Reading a nanobody's grip on an ArsR-family repressor fold

One glutamate on a target helix stands out at this site: it meets the longest binding loop of the nanobody through backbone hydrogen bonds from three consecutive residues. The target is a transcriptional regulator of the ArsR family from Nitrolancea hollandica, a family of DNA-binding proteins, many of which respond to metals. The binder is a nanobody, a single antibody domain with three loops, CDR1 to CDR3.

Target sequence: MLADPLRMELIHQLSTESRTMRELVEATGQPPTRIRKHLSVLRQSGLVLMAQRDSETCYTLASPRVRDAYTVVRDLLLDRLTRYGALASVEEAADII

Starting nanobody: QVQLVESGGGLVQAGGSLRLSCAASGISVSGNIVAWYRQDPGKQRALVARILSADRINYDDSVKGRFTISRDNAKNTVHLQMNSLKPEDTAVYYCNAATLFLMTNYWGQGTQVTVSS

Predicted structure:
């Protein structure tokens, strides 16, 4: 599956806890229609699940294994950014990845 | 709507301390990159301190050992403890929050820090 910045951001935001659409809008700054499209792709891929919490839909990573795999990849990338990015802005660091 | 509001700036004598605070709303500090930047007149904003993740914190070499960035996830705030201040630390300080993969940046309005000799 090719990485899309918004799909990667959604996986990142879900890696620590489940989140509602409102929380994902606040975390990403993206409109619900765009977030919903990418969540649909992640659900079809078996990476994200929907659940109900207090009559509100929330989203979560499908299993602890998905979270662990993402965390390993994230840590490797952040280790590189820490070594290179002492001087870099977030925009500049994205070119290294 | 995302807002970052800085406070805690002011005038202080060299050798003194200030604690800057940044109240975030509309964005979670725990899930995103948070930072303090400074801006000198006529120059671009420069990174002072940044939390990339729980265990990954960057400092500009000029402030290492004197400044400490921290965040309080429960209060959704970011702080910069500034000790052993020097006149060279005089600048406008900005709170910054950014998404990791989207690279969307949010900025506060800035707070003036002035260090007199």
């Amino acid at each position: 599956m090719l990485a899309d910045p918004l799909r990667m951001e959604l996986i990142h935001q879900l890696s620590t806890e489940s989140r509602t659409m409102r929380e994902l809008v606040e975390a990403t700054g993206q409109p619900p229609t765009r977030i919903r499209k990418h969540l649909s792709v992640l659900r079809q891929s078996g990476l994200v699940l929907m659940a109900q919490r207090d009559s509100e839909t929330c989203y979560t990573l499908a299993s602890p294994r998905v979270r662990d795999a993402y965390t390993v990849v994230r840590d490797l990338l952040l280790d590189r950014l820490t070594r290179y990015g002492a001087l870099a802005s977030v925009e500049e660091a994205a070119d290294i990845i | 709507q995302v807002q970052l509001v800085e406070s805690g700036g002011g005038l202080v004598q060299a050798g003194g301390s200030l604690r800057l605070s940044c109240a975030a709303s509309g964005i979670s500090v725990s899930g995103n990159i948070v930072a303090w930047y400074r801006q000198d007149p006529g120059k671009q904003r420069a990174l002072v301190a940044r939390i990339l993740s729980a265990d990954r914190i960057n400092y500009d070499d000029s402030v290492k050992g004197r400044f400490t960035i921290s965040r309080d996830n429960a209060k959704n705030t970011v702080h910069l403890q500034m000790n052993s201040l020097k006149p060279e630390d005089t600048a406008v300080y900005y709170c910054n929050a950014a998404t990791l993969f989207l690279m969307t940046n949010y900025w506060g309005q800035g707070t003036q820090v002035t260090v007199s000799s």

Residues are numbered sequentially along each chain. The structures here are computed, and so is every effect on binding, judged from how a prediction model rates the interface; nothing is measured.

The glutamate is target E9. In the starting model, binder L100, F101 and L102 in CDR3 bond to it through their backbones, while their side chains lie on target residues such as H12, P5 and L78. Binder R56 in CDR2 pairs with target D75 and D79, and CDR1 reaches target H12 and Q13. Each round below tests an edit on the parent sequence, meaning the best design so far.

1. Does N58->Q make this binder a weaker binder of the target?
Prediction: No, binding is unchanged, and the parent sequence stays as it is. Position 58 is in CDR2, at the rim. N58 only grazes target T82 and G85, and Q58 does the same while also coming near L81. Both side chains are polar amides, so the likely reason for the flat result is that little chemistry changes at a spot with little contact.

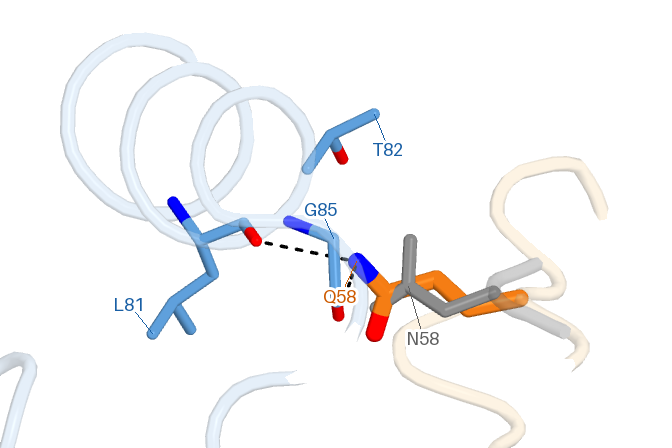
N58->Q in close-up, with the old side chain gray, the new one orange and target residues L81, T82 and G85 blue. The close-ups each come from a single predicted structure, whose polar contacts are dashed; only those that persist from model to model count as bonds in the text.

2. If N32->L went into the binder, would the complex with the target be more or less stable?
Prediction: About equally stable, so the edit is not kept. In CDR1, N32 hydrogen-bonds to target Q13; L32 cannot, and merely sits near it. Elsewhere, binder I27 gains packing on A27, while T99 loses T28, L102 loses Q30 and M103 loses A94. The gain may roughly offset the losses, though the contacts do not settle it.

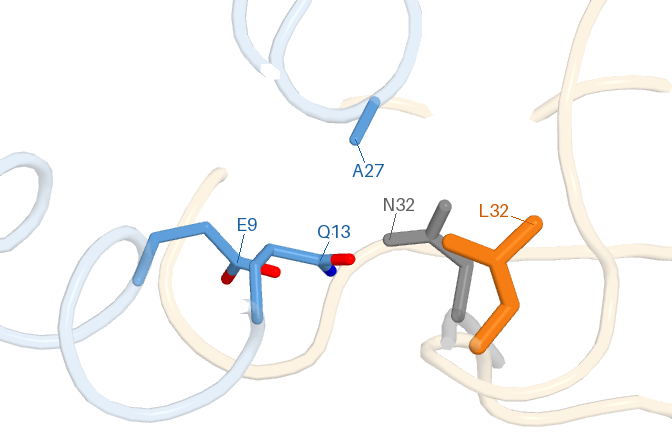
N32->L in close-up, with target residues E9, Q13 and A27.

3. Tell me plainly whether F101->W helps or harms the binder's binding.
Prediction: Helps, and W101 joins the parent sequence. Position 101 is in CDR3, above the helices. F101 packs on target P5, M8, E9, H12 and Y70. W101 gives up P5 but keeps the others, adds V73 and L77, and forms a hydrogen bond to Y70. The backbone bond to E9 survives. A likely reason is that tryptophan offers a larger aromatic surface plus a polar group that phenylalanine lacks.

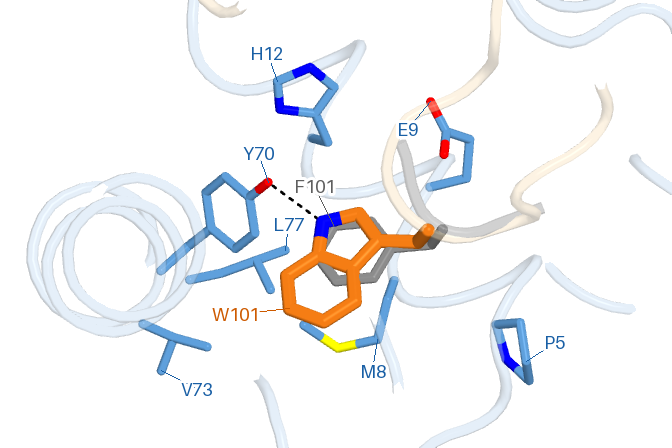
F101->W in close-up, with target residues P5, M8, E9, H12, Y70, V73 and L77.

4. Is S53->N a neutral change as far as binding goes?
Prediction: No, it's beneficial, and N53 is carried forward with W101. The contacts offer little explanation. In CDR2, S53 lies just within reach of target L78, and N53 is modelled just within reach of R74 instead. Binder L47 even loses its packing on A86. The improvement is best taken as a computed result without a clear cause.

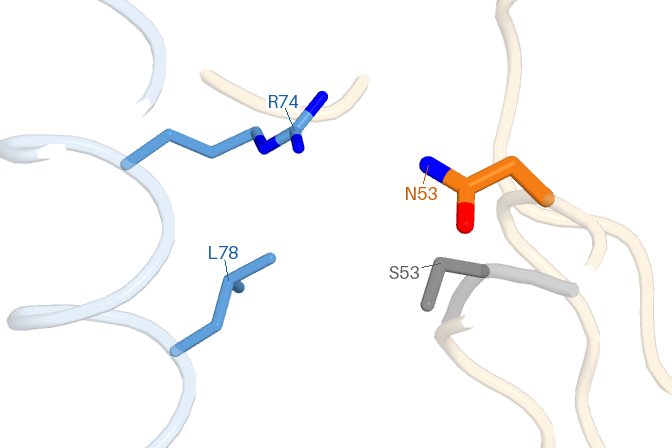
S53->N in close-up, with target residues R74 and L78.

5. Quick question: does R50->L make the binder bind the target better?
Prediction: No, it binds worse, so R50 stays. In the current parent model this CDR2 arginine only skims target A86, and L50 only skims V90. Neither contact is substantial enough to account for the drop. What the edit certainly removes is a positive charge and its capacity for hydrogen bonding, which may matter more than this one model shows.

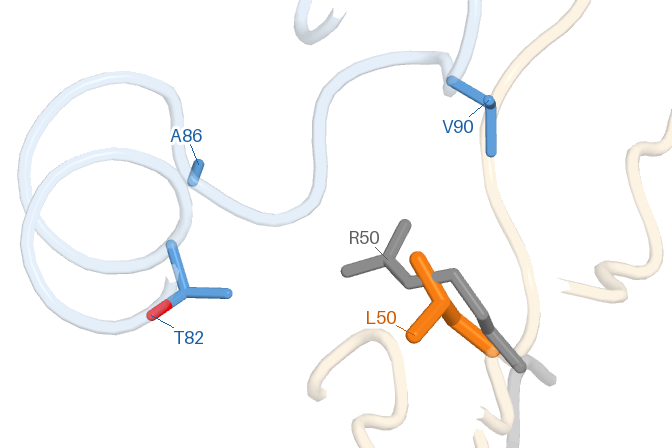
R50->L in close-up, with target residues T82, A86 and V90.

6. Does L102->Y make this binder a weaker binder of the target?
Prediction: Yes, far weaker, and L102 is retained. This CDR3 leucine packs on target P5, L6, E9 and Q30, with a backbone bond to E9. Y102 keeps all of that and adds hydrogen bonds to Q30 and R34, yet the whole binder settles differently on the target. Extra bonds evidently do not guarantee a better prediction; the larger, more polar side chain may suit this largely greasy spot poorly.

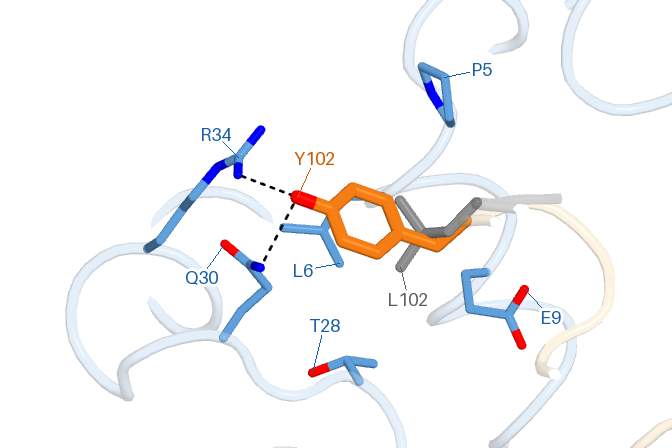
L102->Y in close-up, with target residues P5, L6, E9, T28, Q30 and R34.

7. If W101->M went into the binder, would the complex with the target be more or less stable?
Prediction: Much less stable, so W101 stays. M101 still packs on target M8, E9, Y70 and L77 and keeps the backbone bond to E9. It loses the packing on H12 and the hydrogen bond to Y70, and binder G31 loses its backbone bond to Q13. Methionine is greasy but has neither an aromatic ring nor a group to replace that bond, a plausible reason for the large fall.

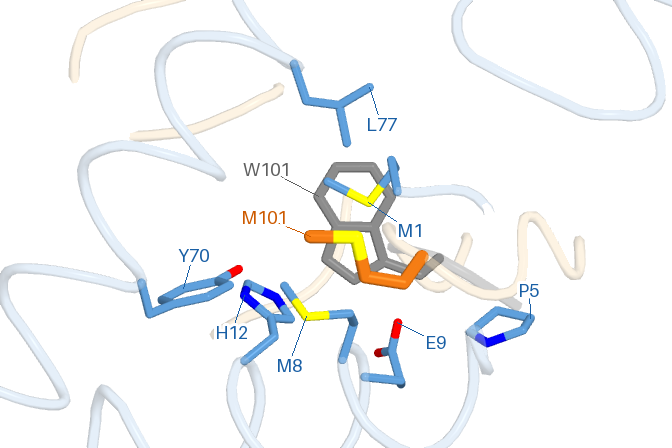
W101->M in close-up, with target residues M1, P5, M8, E9, H12, Y70 and L77.

8. Tell me plainly whether R50->V helps or harms the binder's binding.
Prediction: Harms, and R50 remains in the parent sequence. V50 barely reaches target I97, where R50 barely reaches A86, and the binder shifts its placement. As with leucine at this position, a small greasy side chain replaces a long charged one. Losing the arginine's polar reach is a reasonable suspect, but the contacts listed are too slight to prove it.

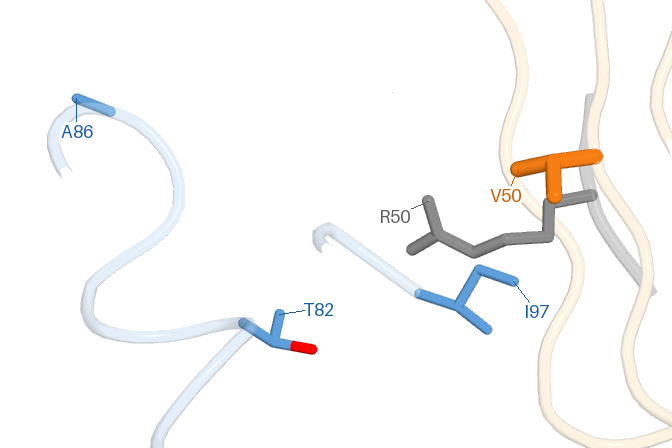
R50->V in close-up, with target residues T82, A86 and I97.

9. Is S30->R a neutral change as far as binding goes?
Prediction: No, it's beneficial, and R30 joins W101 and N53 in the parent sequence. S30, in CDR1, scarcely meets target Q13. R30 packs on E17, in a target loop, and forms a salt bridge with it. It also lies near R19, a like charge that should count against it. The attraction to E17 probably outweighs that cost. Binder M103 also regains packing on A94.

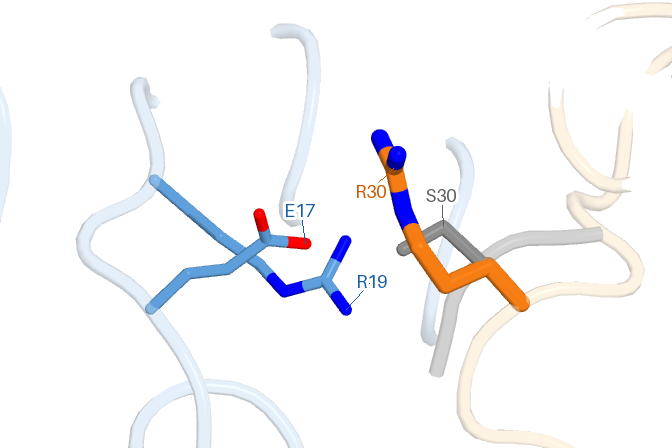
S30->R in close-up, with target residues E17 and R19.

10. Quick question: does L100->F make the binder bind the target better?
Prediction: No, it binds worse, and L100 stays. In CDR3, L100 packs on target H12, L77 and L78 while its backbone bonds to E9. F100 keeps every one of these and adds R74. The visible loss is next door, where binder N53 no longer packs on L78. The bulkier ring may crowd that neighbour out.

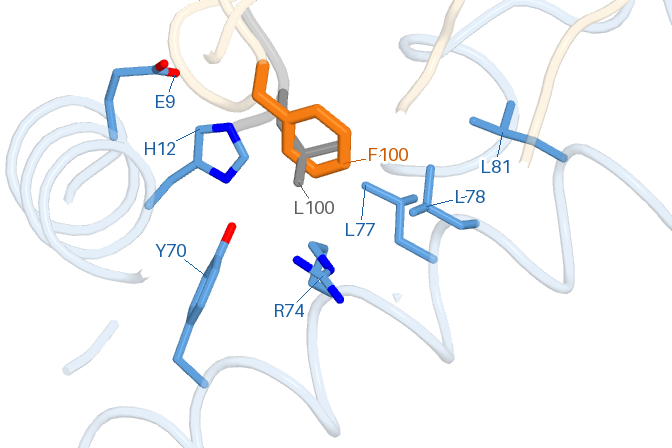
L100->F in close-up, with target residues E9, H12, Y70, R74, L77, L78 and L81.

11. Does L100->S make this binder a weaker binder of the target?
Prediction: Yes, far weaker, so the leucine is kept. S100 holds the backbone bond to E9 and gains a hydrogen bond to H12, but no longer packs on target L77 or L78. The binder shifts, and N53 trades L78 for a hydrogen bond to H12. L52 loses L81, and R56 loses its salt bridge with D75. A short polar side chain probably cannot fill a place lined by leucines.

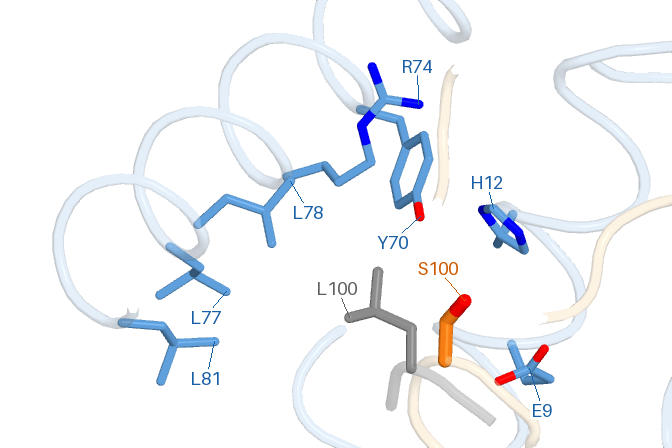
L100->S in close-up, with target residues E9, H12, Y70, R74, L77, L78 and L81.

12. If R56->G went into the binder, would the complex with the target be more or less stable?
Prediction: Less stable, and R56 stays. This CDR2 arginine forms salt bridges with target D75 and D79 and packs on L78. G56 has no side chain and makes no lasting contact. Binder L52 moves onto L78, but L100 loses that residue and M103 loses A94. Leaving two acidic residues without their positive partner is the likeliest reason.

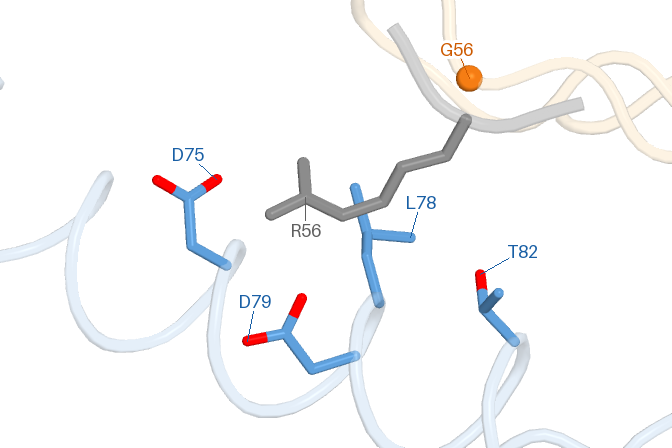
R56->G in close-up, with target residues D75, L78, D79 and T82.

13. Tell me plainly whether R30->Y helps or harms the binder's binding.
Prediction: Harms, and by a wide margin, so R30 remains. Y30 packs on target T16 and gives up both the packing and the salt bridge with E17. Other CDR1 contacts go too: the backbone pairing of S28 with E26, the backbone bond of G31 to Q13, and the bond from N32 to the backbone of A27. Tyrosine has no positive charge to offer E17, which probably explains part of the fall.

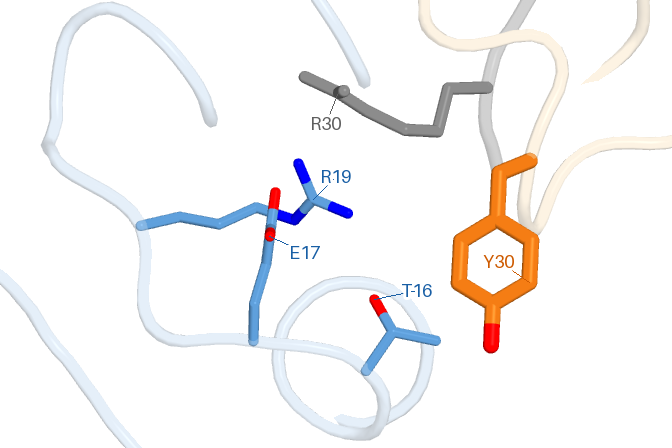
R30->Y in close-up, with target residues T16, E17 and R19.

14. Is N105->E a neutral change as far as binding goes?
Prediction: Yes, neutral, and the parent sequence is unchanged. N105, near the end of CDR3, hydrogen-bonds to target E91. E105 gives that up, as one might expect between two acids, and packs on L87 instead. M103 also loses A94. The bond to E91 seems to contribute little to the predicted binding.

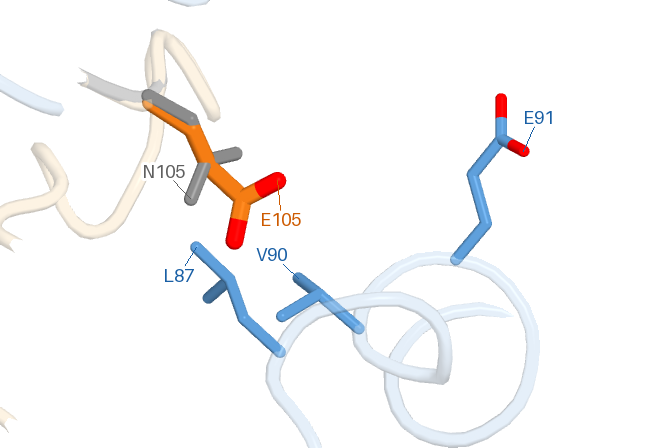
N105->E in close-up, with target residues L87, V90 and E91.

15. Quick question: does N32->L, now placed in the parent with W101, N53 and R30, make the binder bind the target better?
Prediction: No, it binds far worse, and N32 stays. Here N32 bonds to target Q13 and also to the backbone of A27; L32 only brushes against both. T99 loses T28 and M103 loses A94. The same edit made no difference in the original background. Perhaps the asparagine now has more polar contact to lose, but which of the three accepted edits changes its importance is not isolated.

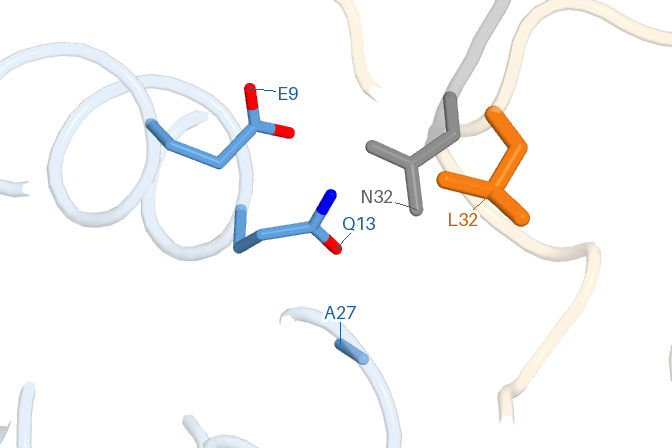
N32->L in the updated parent, in close-up with target residues E9, Q13 and A27.

16. Does N105->T make this binder a weaker binder of the target?
Prediction: No, binding is unchanged, so N105 is left in place. T105 drops the hydrogen bond to target E91 and finds no steady contact in its stead. This fits the glutamate result at the same position: the outer end of CDR3 appears to tolerate losing that bond.

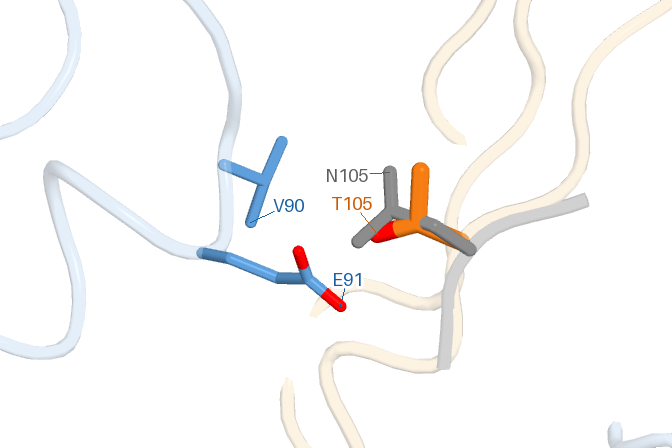
N105->T in close-up, with target residues V90 and E91.

17. If G31->M went into the binder, would the complex with the target be more or less stable?
Prediction: Much less stable, and G31 is kept. In CDR1, the backbone of G31 bonds to target H12 and Q13. M31 keeps only the H12 bond, though its side chain packs on H12, Q13 and T16, and W101 gains P5. Meanwhile S28 loses E26, R30 loses its salt bridge with E17, and N32 loses Q13. A large side chain where there was none probably disturbs the loop around it.

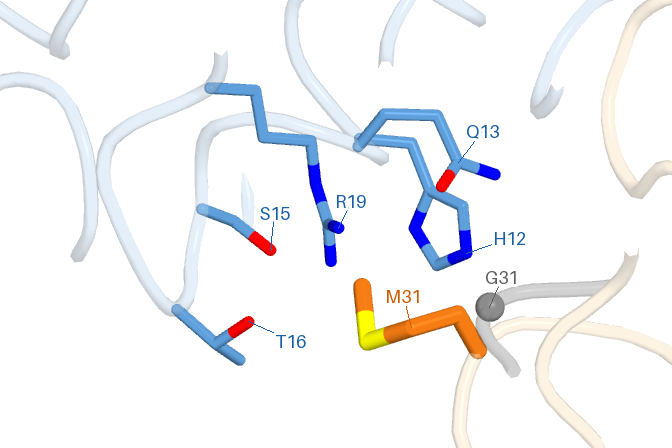
G31->M in close-up, with target residues H12, Q13, S15, T16 and R19.

18. Tell me plainly whether L100->Y helps or harms the binder's binding.
Prediction: Harms, so L100 stays. Y100 keeps the backbone bond to E9 and the packing on target H12 and L78, adds R74 and loses L77. N53 comes off L78, W101 off H12, and M103 off A94. A bulky ring with a polar end is probably a poorer match than leucine for this place.

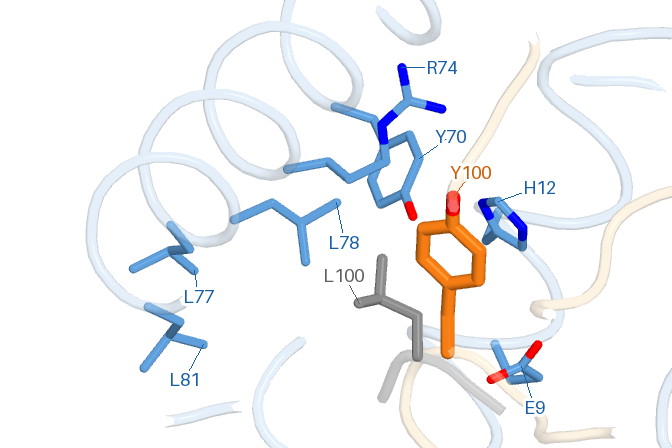
L100->Y in close-up, with target residues E9, H12, Y70, R74, L77, L78 and L81.

19. Is L100->M a neutral change as far as binding goes?
Prediction: No, it's detrimental, and the parent sequence keeps L100. Methionine is also greasy, and M100 retains the E9 backbone bond and the packing on H12 and L78, but not L77. W101 swaps V73 for R74, N53 loses L78, and M103 loses A94. Greasiness alone seems not to be enough; the shape of the side chain probably matters too.

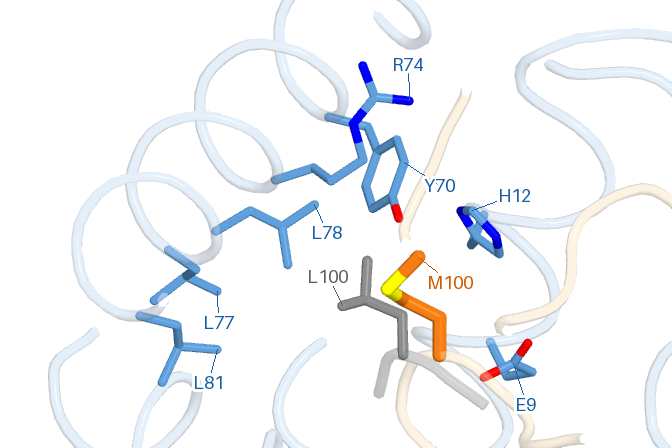
L100->M in close-up, with target residues E9, H12, Y70, R74, L77, L78 and L81.

The best design is therefore the parent from round 9, which carries S30->R, S53->N and F101->W. It is predicted to bind far better than the starting nanobody.

Final nanobody: QVQLVESGGGLVQAGGSLRLSCAASGISVRGNIVAWYRQDPGKQRALVARILNADRINYDDSVKGRFTISRDNAKNTVHLQMNSLKPEDTAVYYCNAATLWLMTNYWGQGTQVTVSS

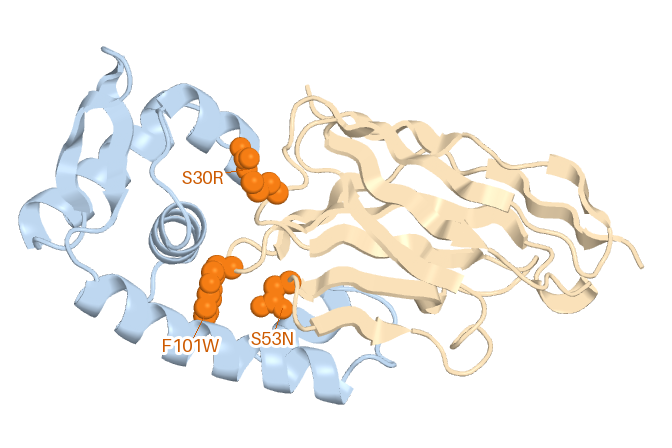
The whole final complex, with the target pale blue, the binder pale orange, and the side chains that differ from the start as orange spheres.

What does this target want from a binder? The predictions favor a CDR3 that runs along E9 with its backbone and presses greasy and aromatic side chains onto the helices. Position 101 favors tryptophan, which combines broad packing with a bond to Y70; phenylalanine ranks lower and methionine much lower. Position 100 favors leucine against H12, L77 and L78. Phenylalanine, tyrosine, methionine and serine all fall short there, and in all four models N53 loses its packing on L78. Position 102 favors leucine over tyrosine, the only alternative tried.

Around that core, the predictions favor positive charge facing the target's acids: arginine at 30 for E17 and at 56 for D75 and D79. Arginine at 50 also outranks leucine and valine, though its contacts do not show why. Asparagine at 53 outranks serine, again without a clear reason. In CDR1, glycine at 31 is favored over methionine, and asparagine at 32 matters in the improved design though not in the original one. Positions 58 and 105 look forgiving of the few changes tried.

The things to avoid are bulk at 31, a polar or ring-bearing side chain at 100, and the loss of the arginines. It is also unwise to judge an edit by its added contacts alone, since L102->Y gains hydrogen bonds and is still predicted to bind far worse.